# Mutating a nanobody against RpfG

The target is the cyclic di-GMP phosphodiesterase response regulator RpfG from Desulfovibrionaceae, possibly a single domain of it.

Target sequence: MLKGREELLRIIRTISIGGPADGIEALTGPEYDPDIQELAEAVALMLAKIEAREDRLEQLLAKIRSDMVNTITAVAHALGARDAYTEGHGERVGVYARRLAQRLGLPAAEVERIRIAGTLHDIGKIGFSDRIFNSEDTPLTKEMVDEIHRHPEWGRDILKNLDFLGPALEYVYAHHELMDGSGYPRGLKGEDIPLGARILCVADYFDAMTTDRPYQRGRSVDEAFAILRSLAGTSLDADLVETFILEVEEDGTVQKP

Starting nanobody, numbered sequentially along the chain: DVQLVESGGGLVQPGGSLRLSCAASGDISYILYYGWYRQAPGKQRELVATISKNGNSGYADSVKGRFTISRDNAKNTVYLQMNSLRPEDTAVYYCNAARDILGDGFYDYWGQGTLVTVSS

Modelled complex:
Amino acid sequence: MLKGREELLRIIRTISIGGPADGIEALTGPEYDPDIQELAEAVALMLAKIEAREDRLEQLLAKIRSDMVNTITAVAHALGARDAYTEGHGERVGVYARRLAQRLGLPAAEVERIRIAGTLHDIGKIGFSDRIFNSEDTPLTKEMVDEIHRHPEWGRDILKNLDFLGPALEYVYAHHELMDGSGYPRGLKGEDIPLGARILCVADYFDAMTTDRPYQRGRSVDEAFAILRSLAGTSLDADLVETFILEVEEDGTVQKP
Amino acid sequence: DVQLVESGGGLVQPGGSLRLSCAASGDISYILYYGWYRQAPGKQRELVATISKNGNSGYADSVKGRFTISRDNAKNTVYLQMNSLRPEDTAVYYCNAARDILGDGFYDYWGQGTLVTVSS
Repeated sequence: MLKGREELLRIIRTISIGGPADGIEALTGPEYDPDIQELAEAVALMLAKIEAREDRLEQLLAKIRSDMVNTITAVAHALGARDAYTEGHGERVGVYARRLAQRLGLPAAEVERIRIAGTLHDIGKIGFSDRIFNSEDTPLTKEMVDEIHRHPEWGRDILKNLDFLGPALEYVYAHHELMDGSGYPRGLKGEDIPLGARILCVADYFDAMTTDRPYQRGRSVDEAFAILRSLAGTSLDADLVETFILEVEEDGTVQKP
Repeated sequence: DVQLVESGGGLVQPGGSLRLSCAASGDISYILYYGWYRQAPGKQRELVATISKNGNSGYADSVKGRFTISRDNAKNTVYLQMNSLRPEDTAVYYCNAARDILGDGFYDYWGQGTLVTVSS
């Protein structure tokens, strides 16, 4: 019996059912039969090629998903370009939300879902009537406010057929829910609001406070922090606010070209 | 529209106290938070304190421990209690209200201001 034959067969059987190839490289050592060494080298090469193909497939899938997000974002910008504030806002909120999620230690897949939800959170504004965009200098009527309060639902409806978004759809739907239940569209309260949506809410408020508008300059970072703290515990998740402030103090604001 | 009217300013000696009031009227149902700002001559307007619709507050470091913001929801009035006043607190104090617009935007309303002078 060739030295290493039984171990090679065991590894091959393990691989054939989707298991790990641990130990295959050890069988190329000088203490094993030359035929076993040659077979182990061939198996190791085949596994390297399979792993490379799997990596390429994952890369292609990630690119397709990224292209879908970018396409939807571009459509939202083209149709929502009636509001100069929204230019760049989604991307900045996505970046802030990602940074907060990373600091909390969330899994990489969840961090990416939160980033995507942040990028796309306002896509429902595509459904706004012209009066909403033409009224920035006038008092908002109740009907206009009710229309504005529908955009999280409309955003969810626009995105609902993109299965790869998974939980991110709920984060878009809930991104204006407030911890005290005074938010919209459902009036969710406290921990009934998904963590991803609570993260978006903090990021969204911060970007809204620090971004210049046609008739209003953005607030300084220190002013925005004071306001976030005043909203903590009632409107915003208090732990998320403090974690967010630490994150921005350490790594700075998102660049505004 | 929202109107803000400040009162309570005046002349006070260092170490003294003043209480500012800001009466809010109009369509105030969508106000997210109120604030007090101040502007000394030749200086930029700066945040002093904020208070959320539910009563939580935030302060600039320069006034923390000396100033207290509060509100009376029944009167739609926001107060700034200023204690241990210093000459560097001399400024025109402005009431601010931030209204949520377009879901995630803010529009600021300002009062006309009330002068506080702290001088020995």

Nothing here is measured: the structures are computed, and each mutation's effect is inferred from the predicted interface.

Round 1. In the binder's CDR3, Asp104 forms a salt bridge with the target's Lys125. What happens with methionine in place of Asp104?

Prediction: affinity rises, and this design becomes the incumbent, the best so far. Met104 packs against the target's Lys125, Phe128, Ile132 and Phe133. Elsewhere, binder Tyr107 gains contact with target Asp137, while binder Asn54 loses its hydrogen bond to target Asp180. This largely hydrophobic patch probably suits a longer, uncharged side chain better than a short acid.

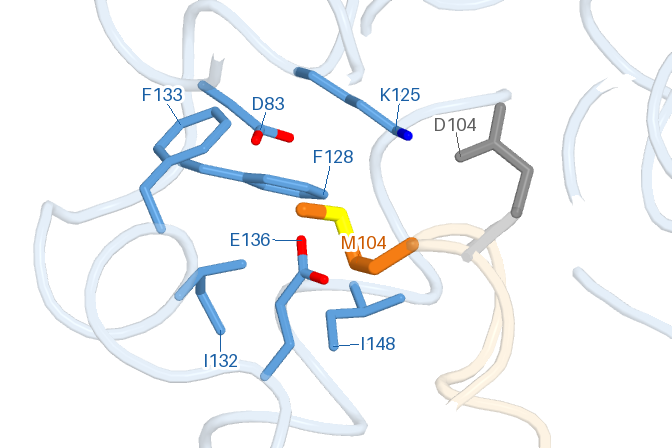
Methionine in place of Asp104 near Lys125, Phe128, Ile132 and Phe133, with the old side chain gray, the new one orange and target residues blue. In every panel, a dashed line is a polar contact in that particular model; a bond that most other predictions lack is treated as absent in the text.

Round 2. Lys53 in CDR2 only grazes the target's Asp180 and Ser182. How does leucine in place of Lys53 fare?

Prediction: affinity is about the same, so the incumbent stays. Leu53 makes no lasting contact with the target, and the lysine was probably contributing little. Binder Asn96 gains a hydrogen bond to target Arg219, and binder Tyr107 slips away from target Asp137.

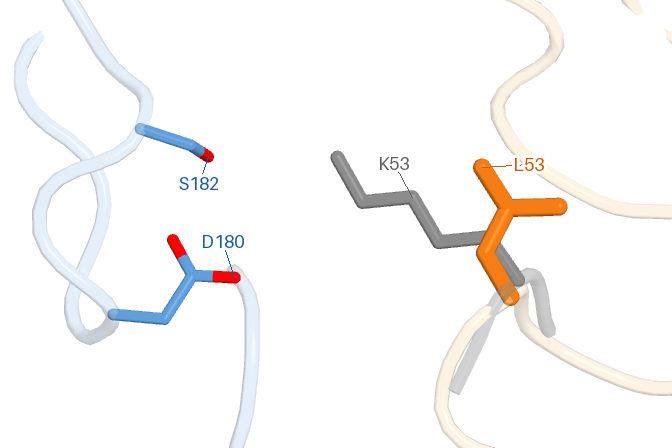
Leucine in place of Lys53, with the target's Asp180 and Ser182.

Round 3. Leu102 in CDR3 rests on the target's Leu140 and Val145, and its backbone hydrogen-bonds to the target's Tyr184. What does phenylalanine in place of Leu102 do?

Prediction: binding holds roughly level, and leucine is kept. The ring lies against the target's Ile148, His149 and Tyr184 instead. It seems to exchange one set of packing partners for another of similar worth.

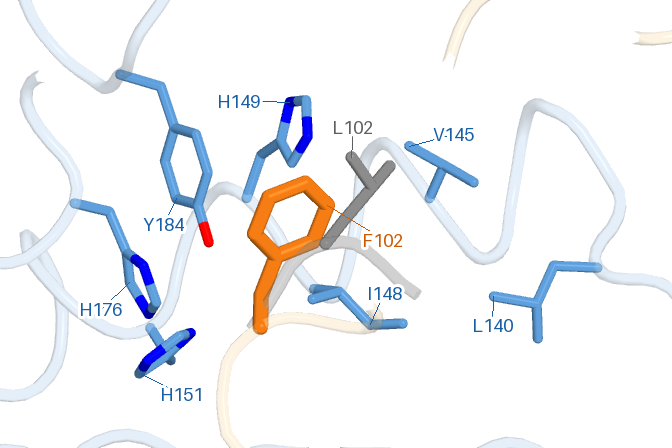
Phenylalanine in place of Leu102, among the target's Leu140, Val145, Ile148, His149 and Tyr184.

Round 4. Tyr107 in CDR3 leans on the target's Asp137. What follows from leucine in place of Tyr107?

Prediction: no appreciable change in affinity, and the incumbent stands. Leu107 packs against the target's Tyr215. Either the tyrosine's contact with Asp137 matters little, or the new hydrophobic contact makes up for it.

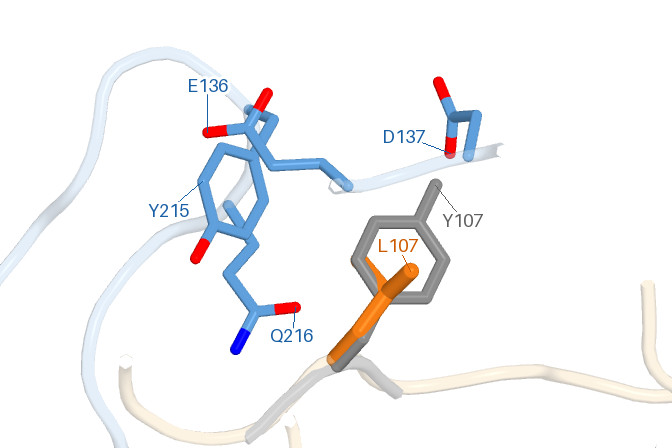
Leucine in place of Tyr107, near the target's Asp137 and Tyr215.

Round 5. Asp27 in CDR1 just brushes the target's Pro139. Does asparagine in place of Asp27 make a difference?

Prediction: affinity is essentially unchanged, and the mutation is set aside. Asn27 makes only glancing contact, now with the target's Leu140. At this edge of the interface, the negative charge appears neither to help nor to hinder.

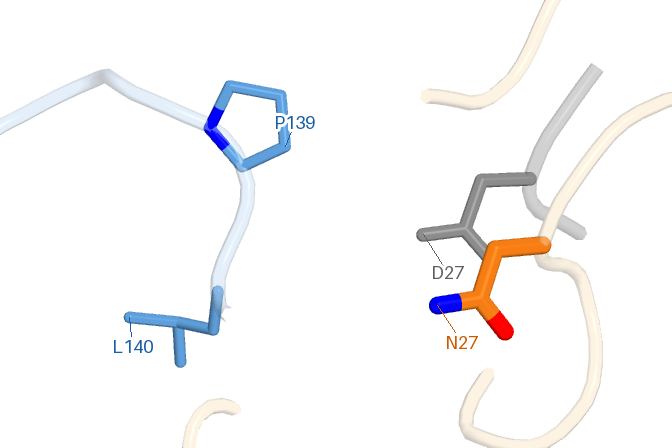
Asparagine in place of Asp27, with the target's Pro139 and Leu140.

Round 6. Ile101 in CDR3 lies in faint contact with the target's Glu136, Leu140 and Ile148. What is the effect of tyrosine in place of Ile101?

Prediction: binding is comparable to that of the incumbent, which is retained. Tyr101 hydrogen-bonds to the target backbone at Ser135, Glu136 and Thr138, and packs on Ser135, Glu136 and Leu140. These additions bring no clear gain, perhaps because the loop's backbone groups must give up bonds to water to make them.

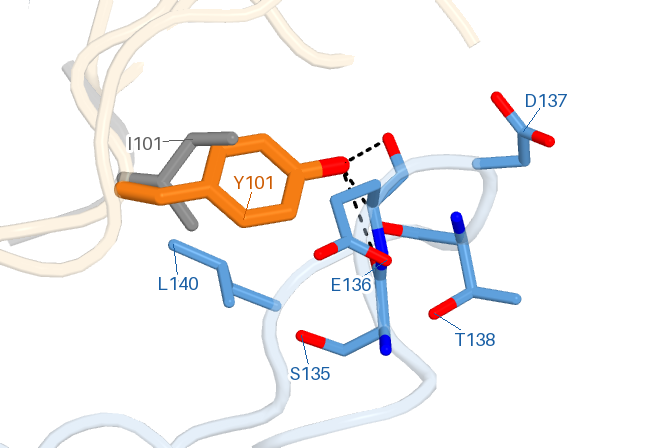
Tyrosine in place of Ile101, beside the target's Ser135, Glu136, Thr138 and Leu140.

Round 7. Gly58 in CDR2 scarcely reaches the target's Ser230. How does the interface respond to arginine in place of Gly58?

Prediction: affinity hardly moves, so glycine remains. Arg58 packs against the target's Arg229 and Ser230, and binder Asn54 recovers its hydrogen bond to target Asp180. Repulsion between the two nearby arginines may cancel those gains.

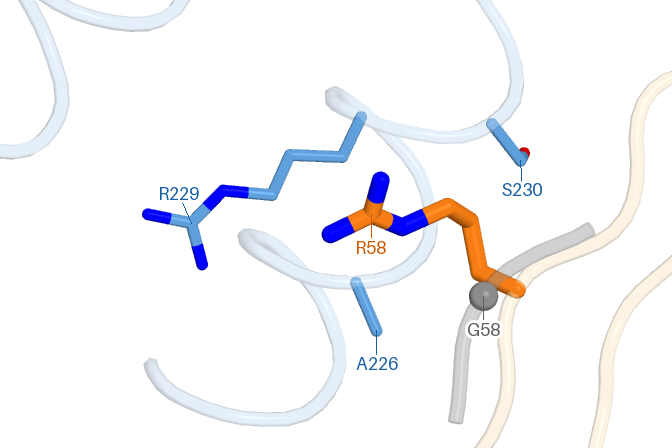
Arginine in place of Gly58, near the target's Arg229 and Ser230.

Round 8. The incumbent's Met104 in CDR3 sits against the target's Lys125, Phe128, Ile132 and Phe133. What happens with glutamine in place of Met104?

Prediction: the two designs bind about equally, and methionine stays. Gln104 hydrogen-bonds to target Lys125 but lacks the hydrophobic packing, and the bond from binder Asn54 to target Asp180 returns. Packing alone is therefore unlikely to explain round 1. Methionine and glutamine are both uncharged and longer than aspartate, and either property could be what counts.

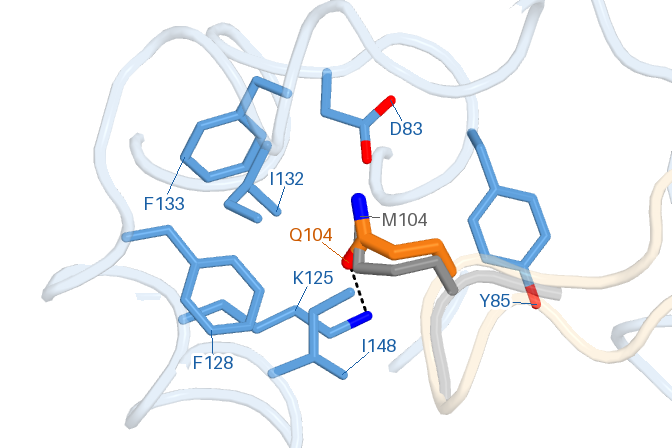
Glutamine in place of Met104, with the target's Lys125, Phe128, Ile132 and Phe133.

Round 9. Tyr33 in CDR1 hydrogen-bonds to the target's Arg219 and packs against its Ile227. What does phenylalanine in place of Tyr33 bring?

Prediction: the mutation is expected to enhance affinity, and it joins Met104 in a new incumbent. Phe33 keeps the Ile227 contact and now packs on Arg219. Binder Asn54 gains a hydrogen bond to target Thr234, while binder Tyr107 loses touch with target Asp137. The hydroxyl may have cost more to bury than its hydrogen bond repaid, or the bare ring may simply fit better.

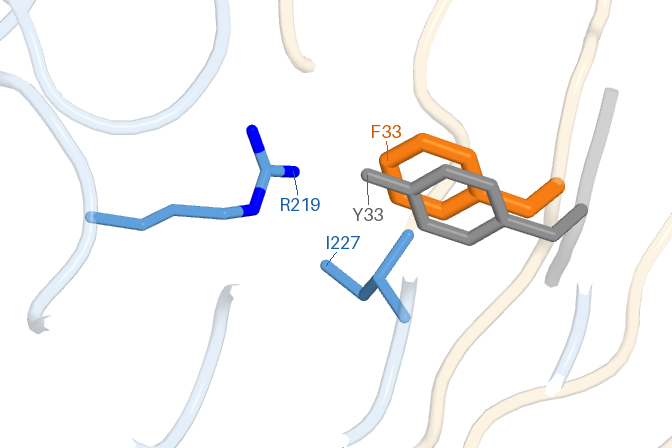
Phenylalanine in place of Tyr33, next to the target's Arg219 and Ile227.

Round 10. Ala98 in CDR3 makes only light contact with the target's Arg219. How does aspartate in place of Ala98 fare?

Prediction: affinity falls sharply, and alanine is kept. Asp98 does form a salt bridge with Arg219, but hydrogen bonds are lost from binder Asp108 to target Gln216 and from binder Asn54 to target Thr234. Asp108 already pairs with Arg219, so a second acid may crowd or repel it and unsettle the loop.

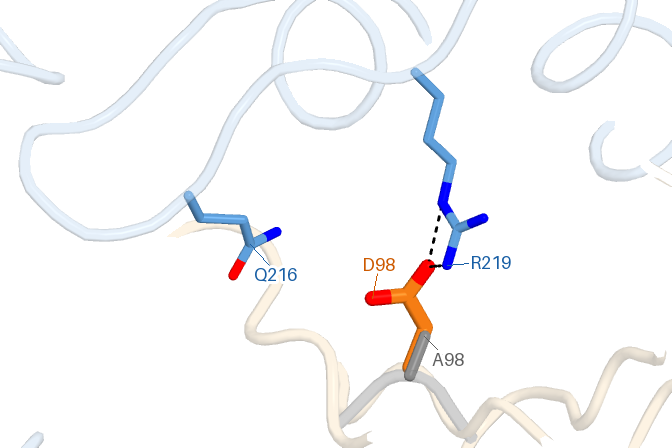
Aspartate in place of Ala98, with the target's Gln216 and Arg219.

Round 11. In the incumbent, Tyr107 of CDR3 packs against the target's Tyr215. What comes of phenylalanine in place of Tyr107?

Prediction: affinity stays much as it was, and so does the incumbent. Phe107 touches the target's Glu136, Asp137 and Tyr215, and the backbone of binder Leu47 gains a hydrogen bond to target Glu223. Taken with round 4, this suggests that neither the hydroxyl nor the ring is essential here.

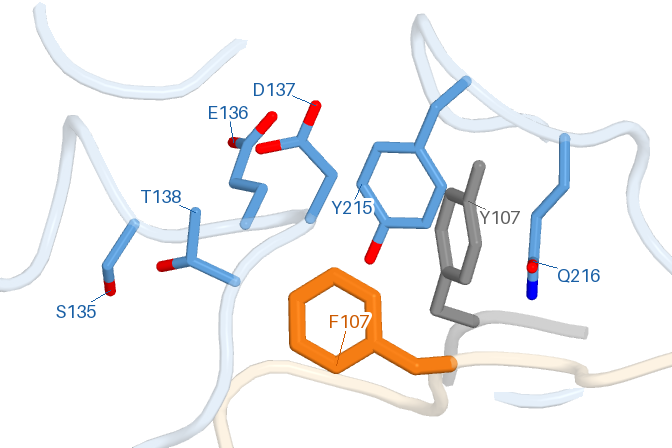
Phenylalanine in place of Tyr107, near the target's Glu136, Asp137 and Tyr215.

Round 12. Asp108 in CDR3 packs on the target's Gln216, hydrogen-bonds to it through both backbone and side chain, and forms a salt bridge with the target's Arg219. What does glutamate in place of Asp108 do?

Prediction: the mutation is expected to reduce affinity greatly, and it is rejected. Glu108 keeps the salt bridge and a side-chain hydrogen bond, and packs on both partners, but the backbone hydrogen bond disappears. Binder Leu102 and Met104 lose contact with target Val145 and Phe128 respectively, although binder Phe33 reaches target Leu231. The extra methylene probably pushes CDR3 out of position.

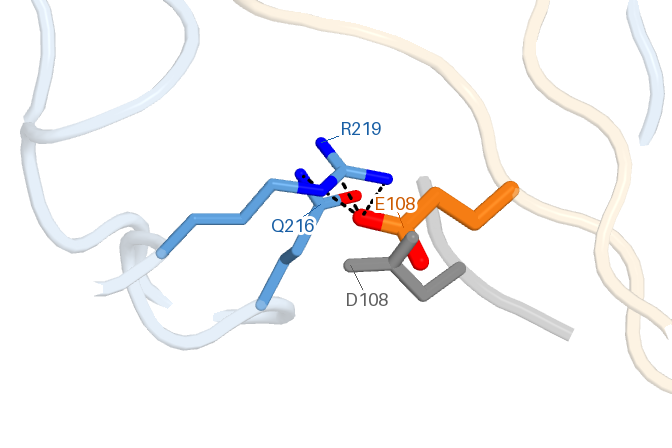
Glutamate in place of Asp108, beside the target's Gln216 and Arg219.

Round 13. Asn96, at the base of CDR3, skims the target's Arg219. Does glutamine in place of Asn96 alter anything?

Prediction: binding is little affected, and the incumbent carries on. Gln96 is just as marginally in touch with Arg219, so the longer amide apparently finds nothing more to hold.

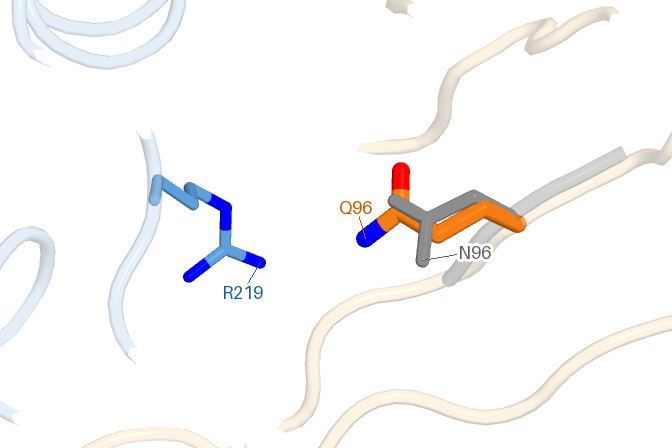
Glutamine in place of Asn96, with the target's Arg219.

Round 14. Ile101 in CDR3 now has only a glancing contact with the target's Tyr215. What is the effect of leucine in place of Ile101?

Prediction: affinity rises, and Leu101 is carried forward with Phe33 and Met104. The leucine itself only brushes the target's Ile148 and Tyr215, so its own contacts do not explain the gain. The backbone of binder Met104, however, gains a hydrogen bond to target Arg213. Leucine may let the loop settle in a way that neither the beta-branched isoleucine nor the bulkier tyrosine does.

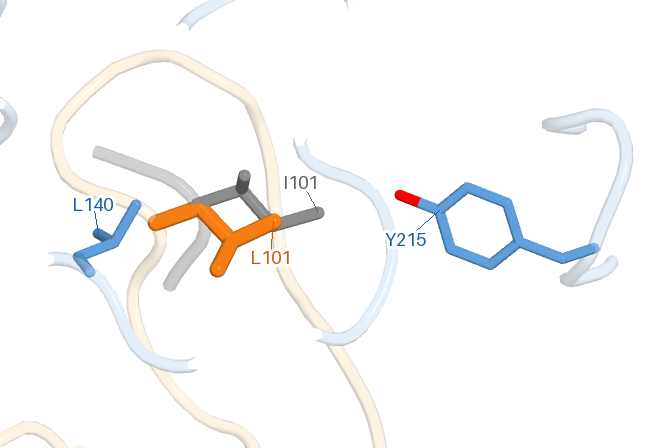
Leucine in place of Ile101, with the target's Leu140 and Tyr215.

Round 15. With Leu101 present, Asp108 in CDR3 still has its hydrogen bonds and packing with the target's Gln216 and its salt bridge with the target's Arg219. How does glutamate in place of Asp108 behave in this setting?

Prediction: the mutation impairs binding severely, and aspartate stays. Glu108 retains the salt bridge and packs on both residues, but no longer hydrogen-bonds to Gln216 at all. Binder Tyr107 also comes off target Tyr215. As in round 12, the charge is preserved, which points to side-chain length as the problem.

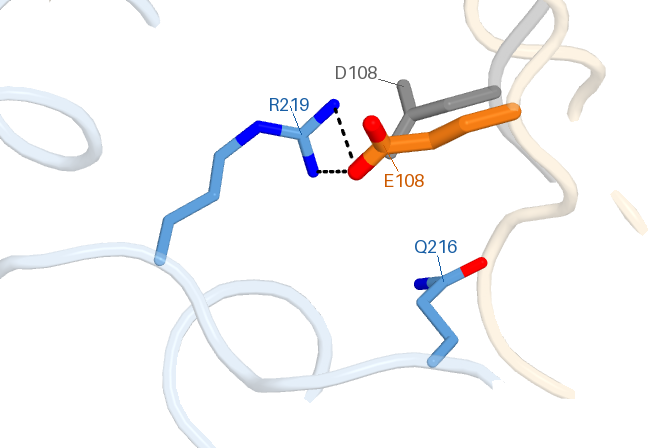
Glutamate in place of Asp108 in the Leu101 design, with the target's Gln216 and Arg219.

Round 16. Asn56 in CDR2 packs on the target's Ser230 and hydrogen-bonds to the backbone of its Ala232. What happens with arginine in place of Asn56?

Prediction: there is no clear shift in affinity, and asparagine is retained. Arg56 preserves those interactions and adds packing on Ala232. Either side chain can donate a hydrogen bond to the backbone, which may be all this spot needs.

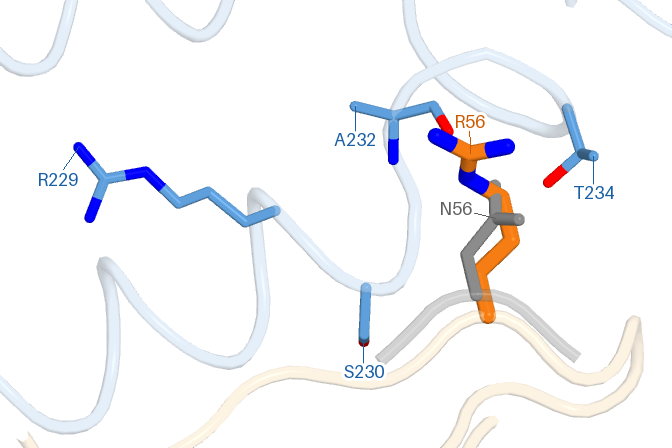
Arginine in place of Asn56, near the target's Ser230 and Ala232.

Round 17. Lys53 in CDR2 lightly touches the target's Ser182. What does arginine in place of Lys53 do?

Prediction: affinity is on a par with that of the incumbent, which is kept. Arg53 forms a salt bridge with the target's Asp180 and a hydrogen bond to Ser182. Since leucine also made little difference, this position is probably exposed enough for water to compete with such bonds.

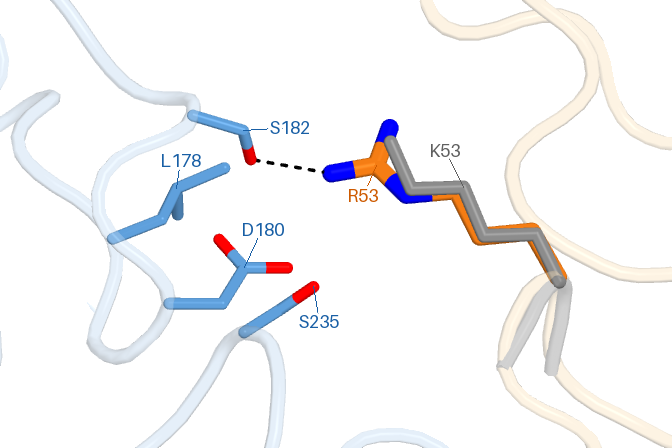
Arginine in place of Lys53, with the target's Asp180 and Ser182.

The best design overall is the incumbent from round 14, with phenylalanine in place of Tyr33, leucine in place of Ile101 and methionine in place of Asp104. Its interface is modelled with confidence, and its predicted affinity is far above that of the starting nanobody.

Final sequence: DVQLVESGGGLVQPGGSLRLSCAASGDISYILFYGWYRQAPGKQRELVATISKNGNSGYADSVKGRFTISRDNAKNTVYLQMNSLRPEDTAVYYCNAARDLLGMGFYDYWGQGTLVTVSS

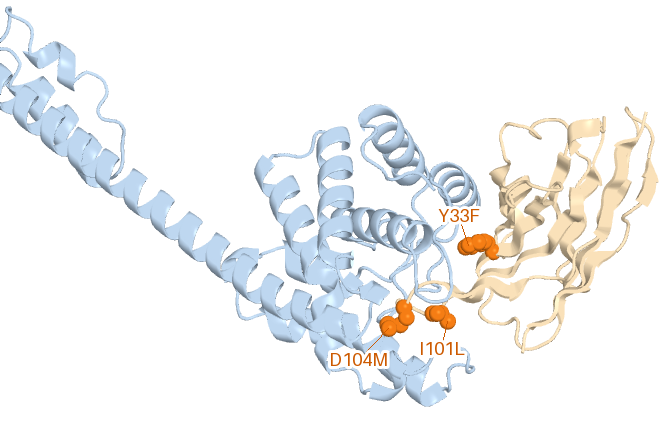
The whole final complex, with the target pale blue, the binder pale orange and the side chains that differ from the start as orange spheres.

What does this target want from a binder? The predictions favor a CDR3 anchored by aspartate at 108, bonded to the target's Gln216 and Arg219, with small, neutral alanine at 98. They favor a longer, uncharged side chain at 104 facing the target's Lys125, Phe128, Ile132 and Phe133, and leucine at 101, possibly for the loop's shape. Leucine or phenylalanine serves at 102, near the target's Ile148. In CDR1, phenylalanine is preferred to tyrosine at 33, against the target's Arg219 and Ile227.

Other modelled contacts were never varied, so their worth is untested. Binder Leu32 and Phe106 pack around target Tyr205, framework residues Tyr37 and Leu47 meet target Arg219 and Glu223, and Thr50, Ser52 and Asn54 of CDR2 line the target surface from Ala226 to Thr234. Binder positions 27, 53, 56, 58, 96 and 107 tolerate the mutations tried without a predicted gain.

The predictions argue against lengthening the acid at 108, adding an acid at 98, or keeping aspartate at 104. They also caution against judging a mutation by its polar bonds alone: new salt bridges bring no predicted benefit here, whereas giving up a salt bridge at 104 and a hydrogen bond at 33 is in each case predicted to improve binding.